Interviewer: What surface of the target does the binder cover?

Designer: A mostly helical face of a TerB-C domain-containing protein from Mobiluncus, where leucines, alanines and glycines lie among acidic and polar residues. The binder is a nanobody. All structures and binding effects here are computed, not measured.

Interviewer: The target sequence is: MDEGEEEIRLVLQHMHQQKVITDQEFKDMNTLIDDDGTLGALAGISAVVQNDPNGIPSELLDEILALEPVFDEEYYQDMLDALQERV

The starting nanobody, numbered sequentially rather than by an antibody scheme, is: QVQLQESGGGLVQPGGSLRLSCAASGFTVIDYVMSWVRQAPGEGREWVSFIQSGSDFAYYADSVKGRFTIARDNVKNTLYLLMDSLKSDDTAVYYCAKVDYSRSRGFRIYWGQGTQVTVSS

A model of the two together, with the target as the first chain:
């Protein structure tokens, strides 16, 4: 059982609702969690954000950054630093 | 054409070290999220680590944190996994993966052929 699975699926749901990812991408990323666990999904979320960082609504970006308590404080800081470098 | 070729696996005693390499062609490794994923016989895949595009920021599974380091050599267009303090539980085939996203194609994960790591006395 992967810790933080519910939080990551909620972030994916919000990404889908706000049209940051398509129906197919939402399905594929949830399948990735089902098959491989949550680290692969986090890699996928990072890839989406890094491909088009300006297309991410600020509230959704805050939700993505809040995933840090789910994984590790180090991941949170790394994700924040990577997102700020694109500015 | 995307190609990923892993090397550097082998047989090592517990406590030993290995460096895995993933030579990439058809794309530039710094532009993409790159990952190492392992699979032991009869088990599901376990994502071990990924490194963000355009930076050295990396994430690790709890099972390997503090022991493994993911890195890139942008001159050689090669991804590395530096493994220290190896345990029998690290025995698996290790795959290099490119995590690709674009609005036109969605997600695609490109896999290498894998390199076997065996940790046994």
């Amino acid at each position: 059982m992967d810790e933080g699975e519910e939080e990551i699926r909620l972030v994916l749901q919000h990404m889908h609702q706000q049209k940051v990812i398509t129906d197919q991408e939402f399905k594929d990323m949830n399948t990735l969690i089902d098959d491989d666990g949550t680290l692969g999904a986090l890699a996928g979320i990072s890839a989406v954000v890094q491909n088009d960082p300006n297309g991410i609504p600020s509230e959704l970006l805050d939700e993505i950054l809040a995933l840090e308590p789910v994984f590790d404080e180090e991941y949170y800081q790394d994700m924040l630093d990577a997102l700020q470098e694109r500015v | 054409q995307v190609q990923l070729q892993e090397s550097g696996g082998g047989l090592v005693q517990p406590g030993g070290s290995l460096r895995l390499s993933c030579a990439a062609s058809g794309f530039t490794v710094i532009d993409y999220v790159m990952s190492w994923v392992r699979q032991a016989p009869g088990e599901g895949r376990e994502w071990v680590s990924f490194i963000q595009s355009g930076s050295d920021f990396a994430y690790y599974a709890d099972s390997v944190k503090g022991r493994f380091t993911i890195a890139r050599d942008n001159v050689k267009n090669t991804l590395y996994l530096l493994m220290d303090s190896l345990k029998s539980d690290d025995t698996a085939v290790y795959y290099c993966a490119k995590v690709d996203y674009s609005r036109s194609r969605g997600f695609r994960i490109y896999w290498g052929q894998g390199t076997q790591v065996t940790v046994s006395s």

What does Phe50Ile do in the binder's CDR2 loop?

Designer: Phe50 rests against target Leu39, Leu42 and Ala43. The mutation is predicted to weaken binding, so the starting design remains the baseline. No reliable pose emerges, but isoleucine may be too small to cover this hydrophobic patch.

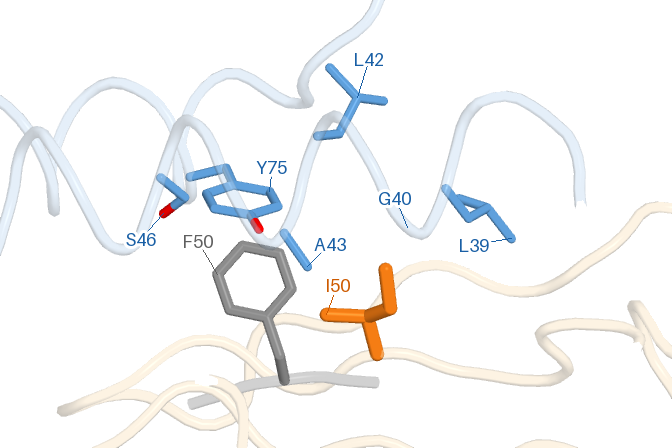
Phe50Ile near target Leu39, Leu42 and Ala43, with the old side chain gray, the new one orange and target residues blue. Each close-up shows one of several predicted models, with close polar atoms joined by dashes; the discussion ignores those that don't recur across predictions.

Interviewer: And Phe50Asp?

Designer: It replaces the same ring, and computed binding falls sharply. The pose is uncertain, though putting a charge against leucines is probably costly.

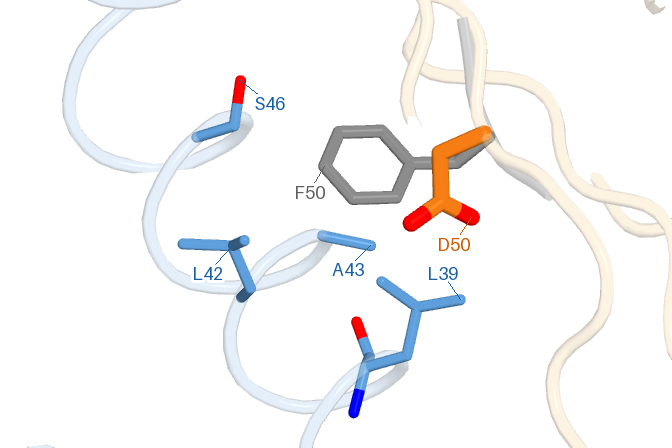
Phe50Asp laid onto the earlier pose, beside target Leu39, Leu42 and Ala43.

Interviewer: What about Arg103Tyr, in CDR3?

Designer: Arg103 forms a salt bridge with target Asp52. This design is predicted to bind more tightly and becomes the baseline. Tyrosine both hydrogen-bonds to Asp52 and lies against it, which may be worth more than an exposed charge pair. Elsewhere, binder Gln52 loses its packing against target Gln50, as does binder Tyr59 against target Tyr75.

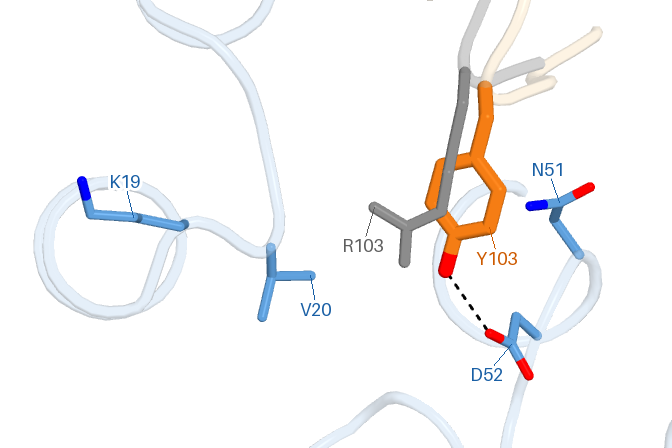
Arg103Tyr with target Asn51 and Asp52.

Interviewer: With Tyr103 in place, how does Phe50Met fare?

Designer: The ring on target Leu39, Leu42 and Ala43 gives way to a flexible chain, and the design ranks far worse. It has no dependable pose. Methionine is hydrophobic too, so I infer that the patch needs the ring's flat, rigid shape as well.

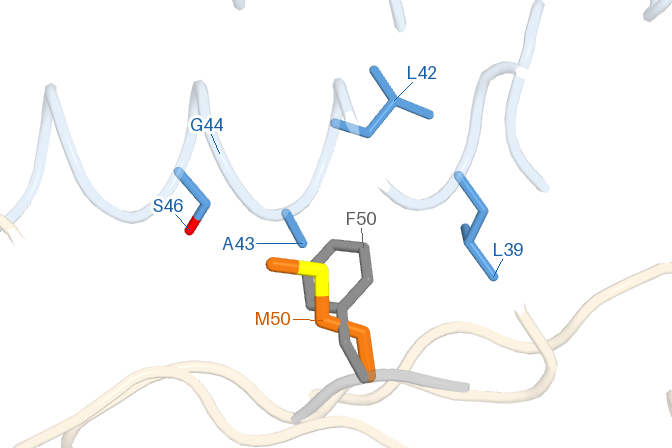
Phe50Met laid onto the earlier pose, near target Leu39, Leu42 and Ala43.

Interviewer: What happens with Gln52Leu, in CDR2?

Designer: In the baseline, binder Gln52 hydrogen-bonds to target Ser46 and Gln50. The mutation is predicted to strengthen binding and is carried forward. Leucine packs against Gln50, while binder Phe57 gains contact with target Ala82 and binder Tyr59 regains target Tyr75. Nonpolar packing may serve better here than hydrogen bonds that must compete with water.

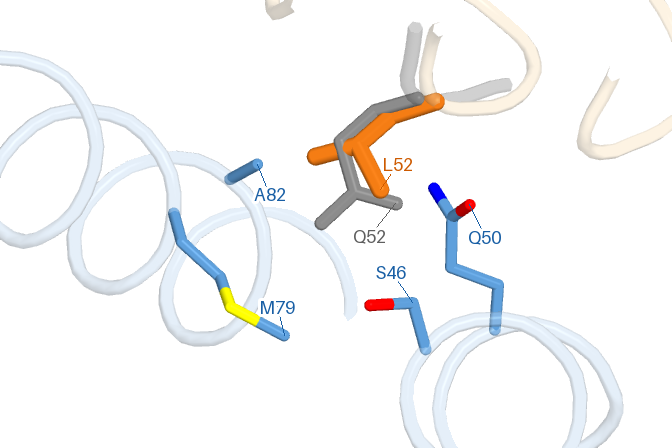
Gln52Leu among target Ser46, Gln50, Met79 and Ala82.

Interviewer: And Phe50Met on this baseline, alongside Leu52?

Designer: It removes the ring from the same leucine patch, and the predicted loss is again large, with no trustworthy pose. The nearby leucine apparently cannot make up for the missing phenylalanine.

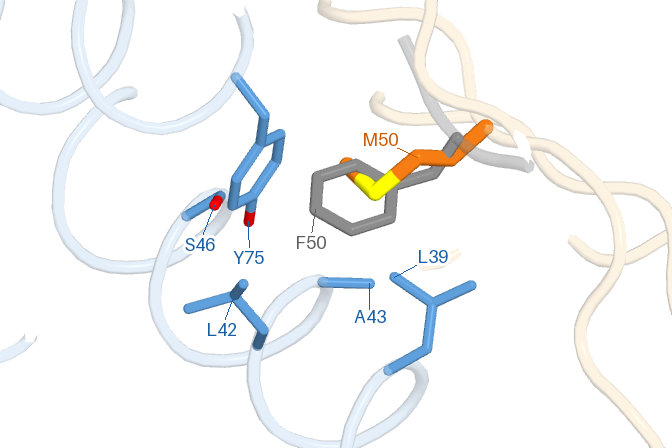
Phe50Met with target Leu39, Leu42, Ala43 and Tyr75.

Interviewer: How about Leu52Ile/Gly106Arg?

Designer: Leu52 sits against target Gln50, and Gly106 in CDR3 just grazes target Glu25. Computed binding drops steeply. The pose shifts, leaving Ile52 only brushing target Ser46, Gln50 and Met79, and Arg106 hardly reaching Glu25. Binder Phe57 loses target Ala82, and binder Tyr103 loses its hydrogen bond. Isoleucine's branching near the backbone or the loss of glycine's flexibility could be responsible, but the pair cannot separate them.

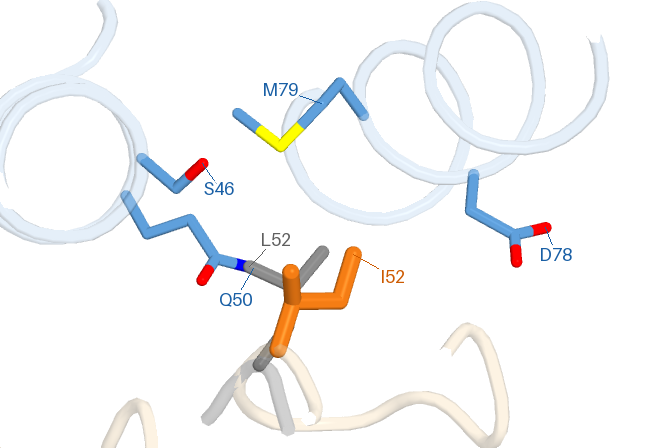
Leu52Ile with target Ser46, Gln50 and Met79.

Interviewer: What does Ala58Thr/Tyr103Arg do?

Designer: Ala58 in CDR2 has no lasting contact with the target, while Tyr103 packs and hydrogen-bonds with target Asp52. The design ranks worse. Thr58 also makes no steady contact, and Arg103 lies against Asp52 and restores the salt bridge. CDR2 contacts rearrange, with binder Phe57 trading target Ala82 for Tyr75. The result fits the earlier preference for tyrosine, though threonine may contribute.

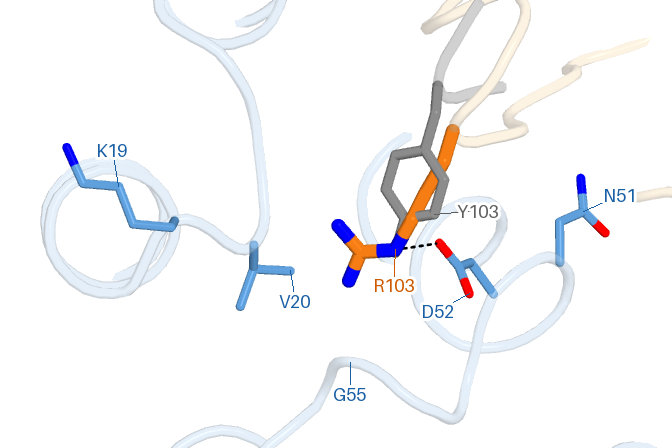
Tyr103Arg with target Lys19, Asn51 and Asp52.

Interviewer: And Leu52Gln/Ser102Thr?

Designer: Leu52 contacts target Gln50, and Ser102 in CDR3 lightly touches target Asn51. This design is predicted to bind much more weakly. Gln52 still meets Gln50, but Thr102 has no steady partner. Binder Phe57 and Tyr59 lose target Ala82 and Tyr75 respectively, and binder Tyr103 loses its hydrogen bond. Giving up leucine probably explains part of the loss, and threonine may disturb the neighboring Tyr103.

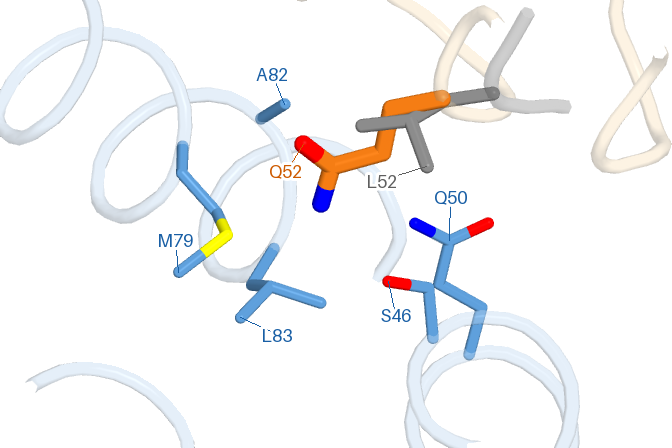
Leu52Gln among target Ser46, Gln50, Ala82 and Leu83.

Interviewer: What about Gly54Ser alone?

Designer: Gly54, in CDR2, only skims target Arg86. Computed binding goes down. Serine skims Arg86 in the same way, so the contacts don't explain the result. The loop may need a backbone shape that glycine adopts more easily.

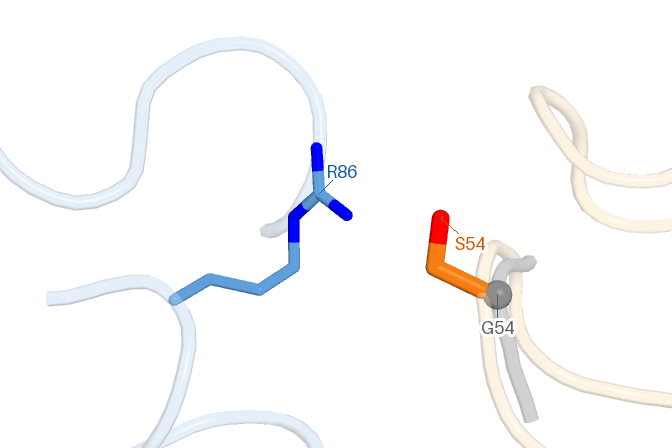
Gly54Ser beside target Arg86.

Interviewer: How does Val99Ala fare?

Designer: Val99, in CDR3, rests on target Ala43. The mutation is predicted to weaken binding. Alanine makes only glancing contact with target Ala47, and binder Tyr101 loses its packing there, while some CDR2 contacts also change. Valine's two extra carbons probably fill space over the helix's small side chains.

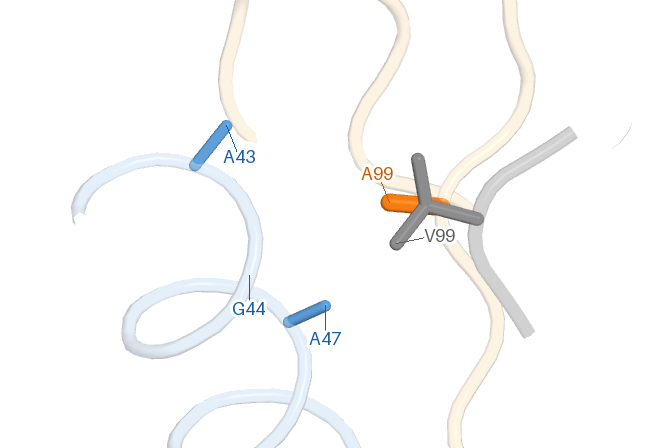
Val99Ala with target Ala43, Gly44 and Ala47.

Interviewer: Staying in CDR3, what of Tyr101Phe/Gly106Ile?

Designer: Tyr101 lies against target Glu25, Ala47, Val48 and Asn51 and hydrogen-bonds to the backbone of target Val20. Gly106 is just within reach of Glu25. The predicted loss is large, and the binder cannot be placed reliably. Phenylalanine lacks the hydrogen-bonding hydroxyl, and isoleucine could strain the loop, so either may matter.

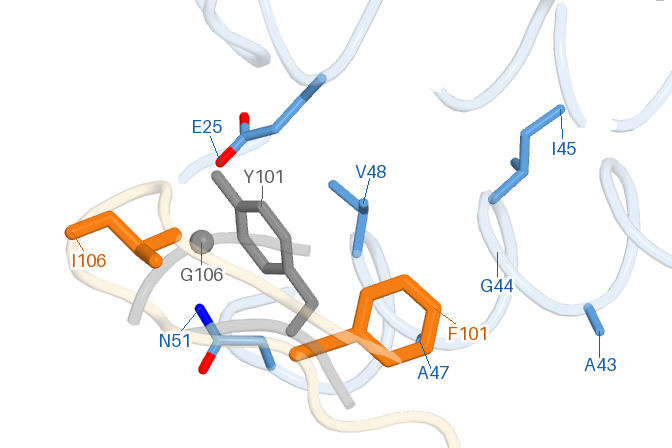
Tyr101Phe/Gly106Ile laid onto the earlier pose, near target Glu25, Ala47, Val48 and Asn51.

Interviewer: What happens with Phe57Gly?

Designer: Phe57, in CDR2, covers target Asp78 and Ala82. Computed binding is essentially unchanged, and the baseline keeps phenylalanine. Glycine scarcely touches Asp78, but binder Leu52 now packs there and may compensate. This ring seems much more dispensable than Phe50.

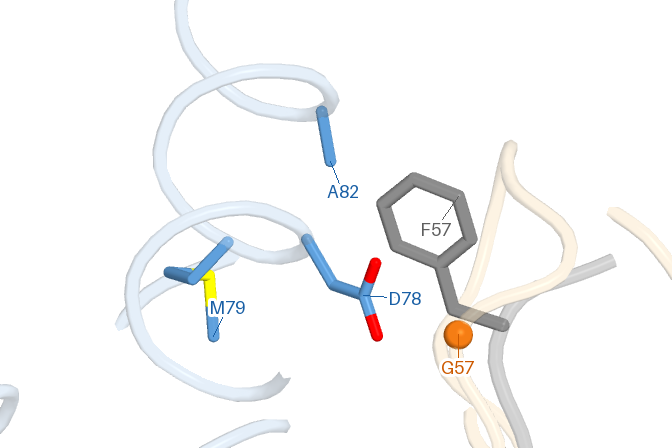
Phe57Gly with target Asp78, Met79 and Ala82.

Interviewer: And Val33Trp/Leu52Lys?

Designer: Val33, in CDR1, fits against target Ala43, Ser46 and Ala47, and Leu52 against target Gln50. The design ranks far worse and has no convincing pose. Tryptophan may be too bulky so close to the helix, and lysine brings charge to a site that suits leucine. Neither effect is isolated.

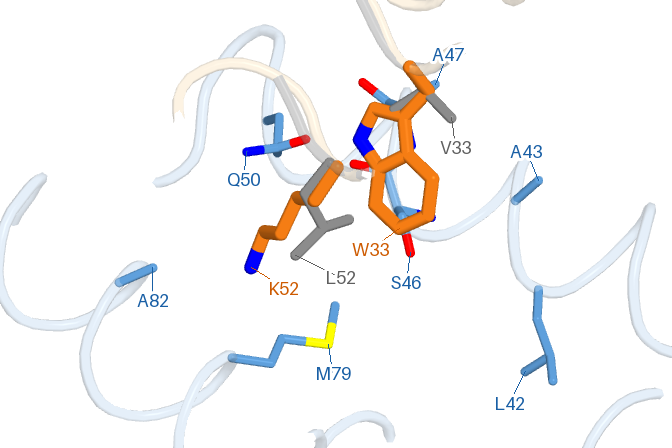
Val33Trp/Leu52Lys laid onto the earlier pose, with target Ala43, Ser46, Ala47 and Gln50.

Interviewer: What does Ser53Pro/Tyr101Trp do?

Designer: Ser53, in CDR2, makes backbone and side-chain hydrogen bonds with target Gln50. Tyr101 spans target Glu25, Ala47, Val48 and Asn51 and bonds to the Val20 backbone. Computed binding goes down sharply, leaving the pose unresolved. Proline has neither a backbone amide hydrogen nor a hydroxyl, and tryptophan may not fit tyrosine's space. The cause could be either or both.

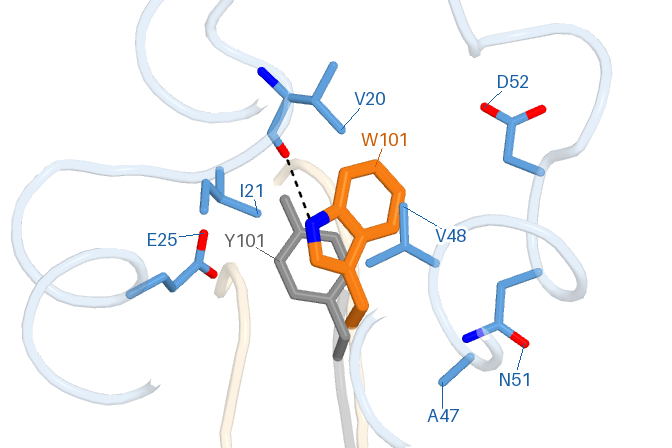
Tyr101Trp among target Val20, Glu25, Val48 and Asn51.

Interviewer: How about Val33Ile/Ile109Val?

Designer: Val33 touches target Ala43, Ser46 and Ala47, and Ile109 in CDR3 touches target Leu32. The pair is predicted to strengthen binding, and both mutations are kept. Ile33 retains Ser46 and Ala47, while Val109 has no persistent contact. Binder Trp47 picks up Ala43, and binder Leu52 reaches target Ala82 and Leu83. However, binder Tyr59 loses target Tyr75, and binder Tyr101 loses its bond to target Val20. These small size changes may let the interface settle more snugly, but neither can be credited alone.

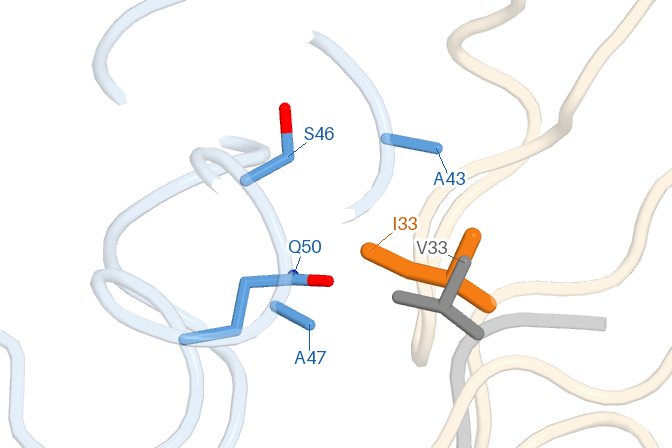
Val33Ile with target Ala43, Ser46 and Ala47.

Interviewer: Which design ranks best overall?

Designer: The one carrying Val33Ile/Gln52Leu/Arg103Tyr/Ile109Val. It is predicted to bind far more tightly than the start, and its interface is modelled with confidence.

Its sequence is: QVQLQESGGGLVQPGGSLRLSCAASGFTVIDYIMSWVRQAPGEGREWVSFILSGSDFAYYADSVKGRFTIARDNVKNTLYLLMDSLKSDDTAVYYCAKVDYSYSRGFRVYWGQGTQVTVSS

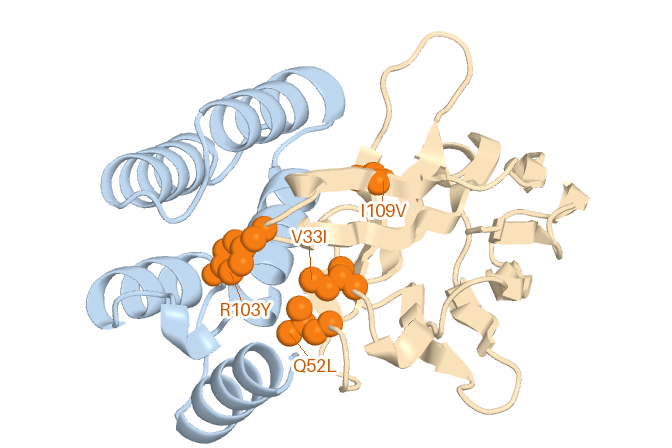
The whole final complex, with the target pale blue, the binder pale orange and side chains that differ from the start as orange spheres.

Interviewer: So what does this target want from a binder?

Designer: The predictions favor aromatic cover over its hydrophobic helical surface. Binder Phe50, on target Leu39, Leu42 and Ala43, is the clearest case, since isoleucine, methionine and aspartate all rank worse. In the final model, binder Trp47 and Phe107 extend that cover toward target Leu32, and binder Arg45 forms a salt bridge with target Asp36, though no mutation tests those three.

Around this core, they favor leucine at binder position 52, against target Gln50, Ala82 and Leu83, and tyrosine over arginine at 103, against target Asp52. Medium aliphatic side chains suit the positions facing the small helix residues: valine at 99, and isoleucine at 33 when paired with valine at 109. Position 57 can do without its ring.

They also favor keeping binder Gly54 and, less certainly because the evidence comes from paired mutations, Ser53, Tyr101, Ser102 and Gly106. With the same caution, they argue against great bulk at 33, and against isoleucine or lysine at 52.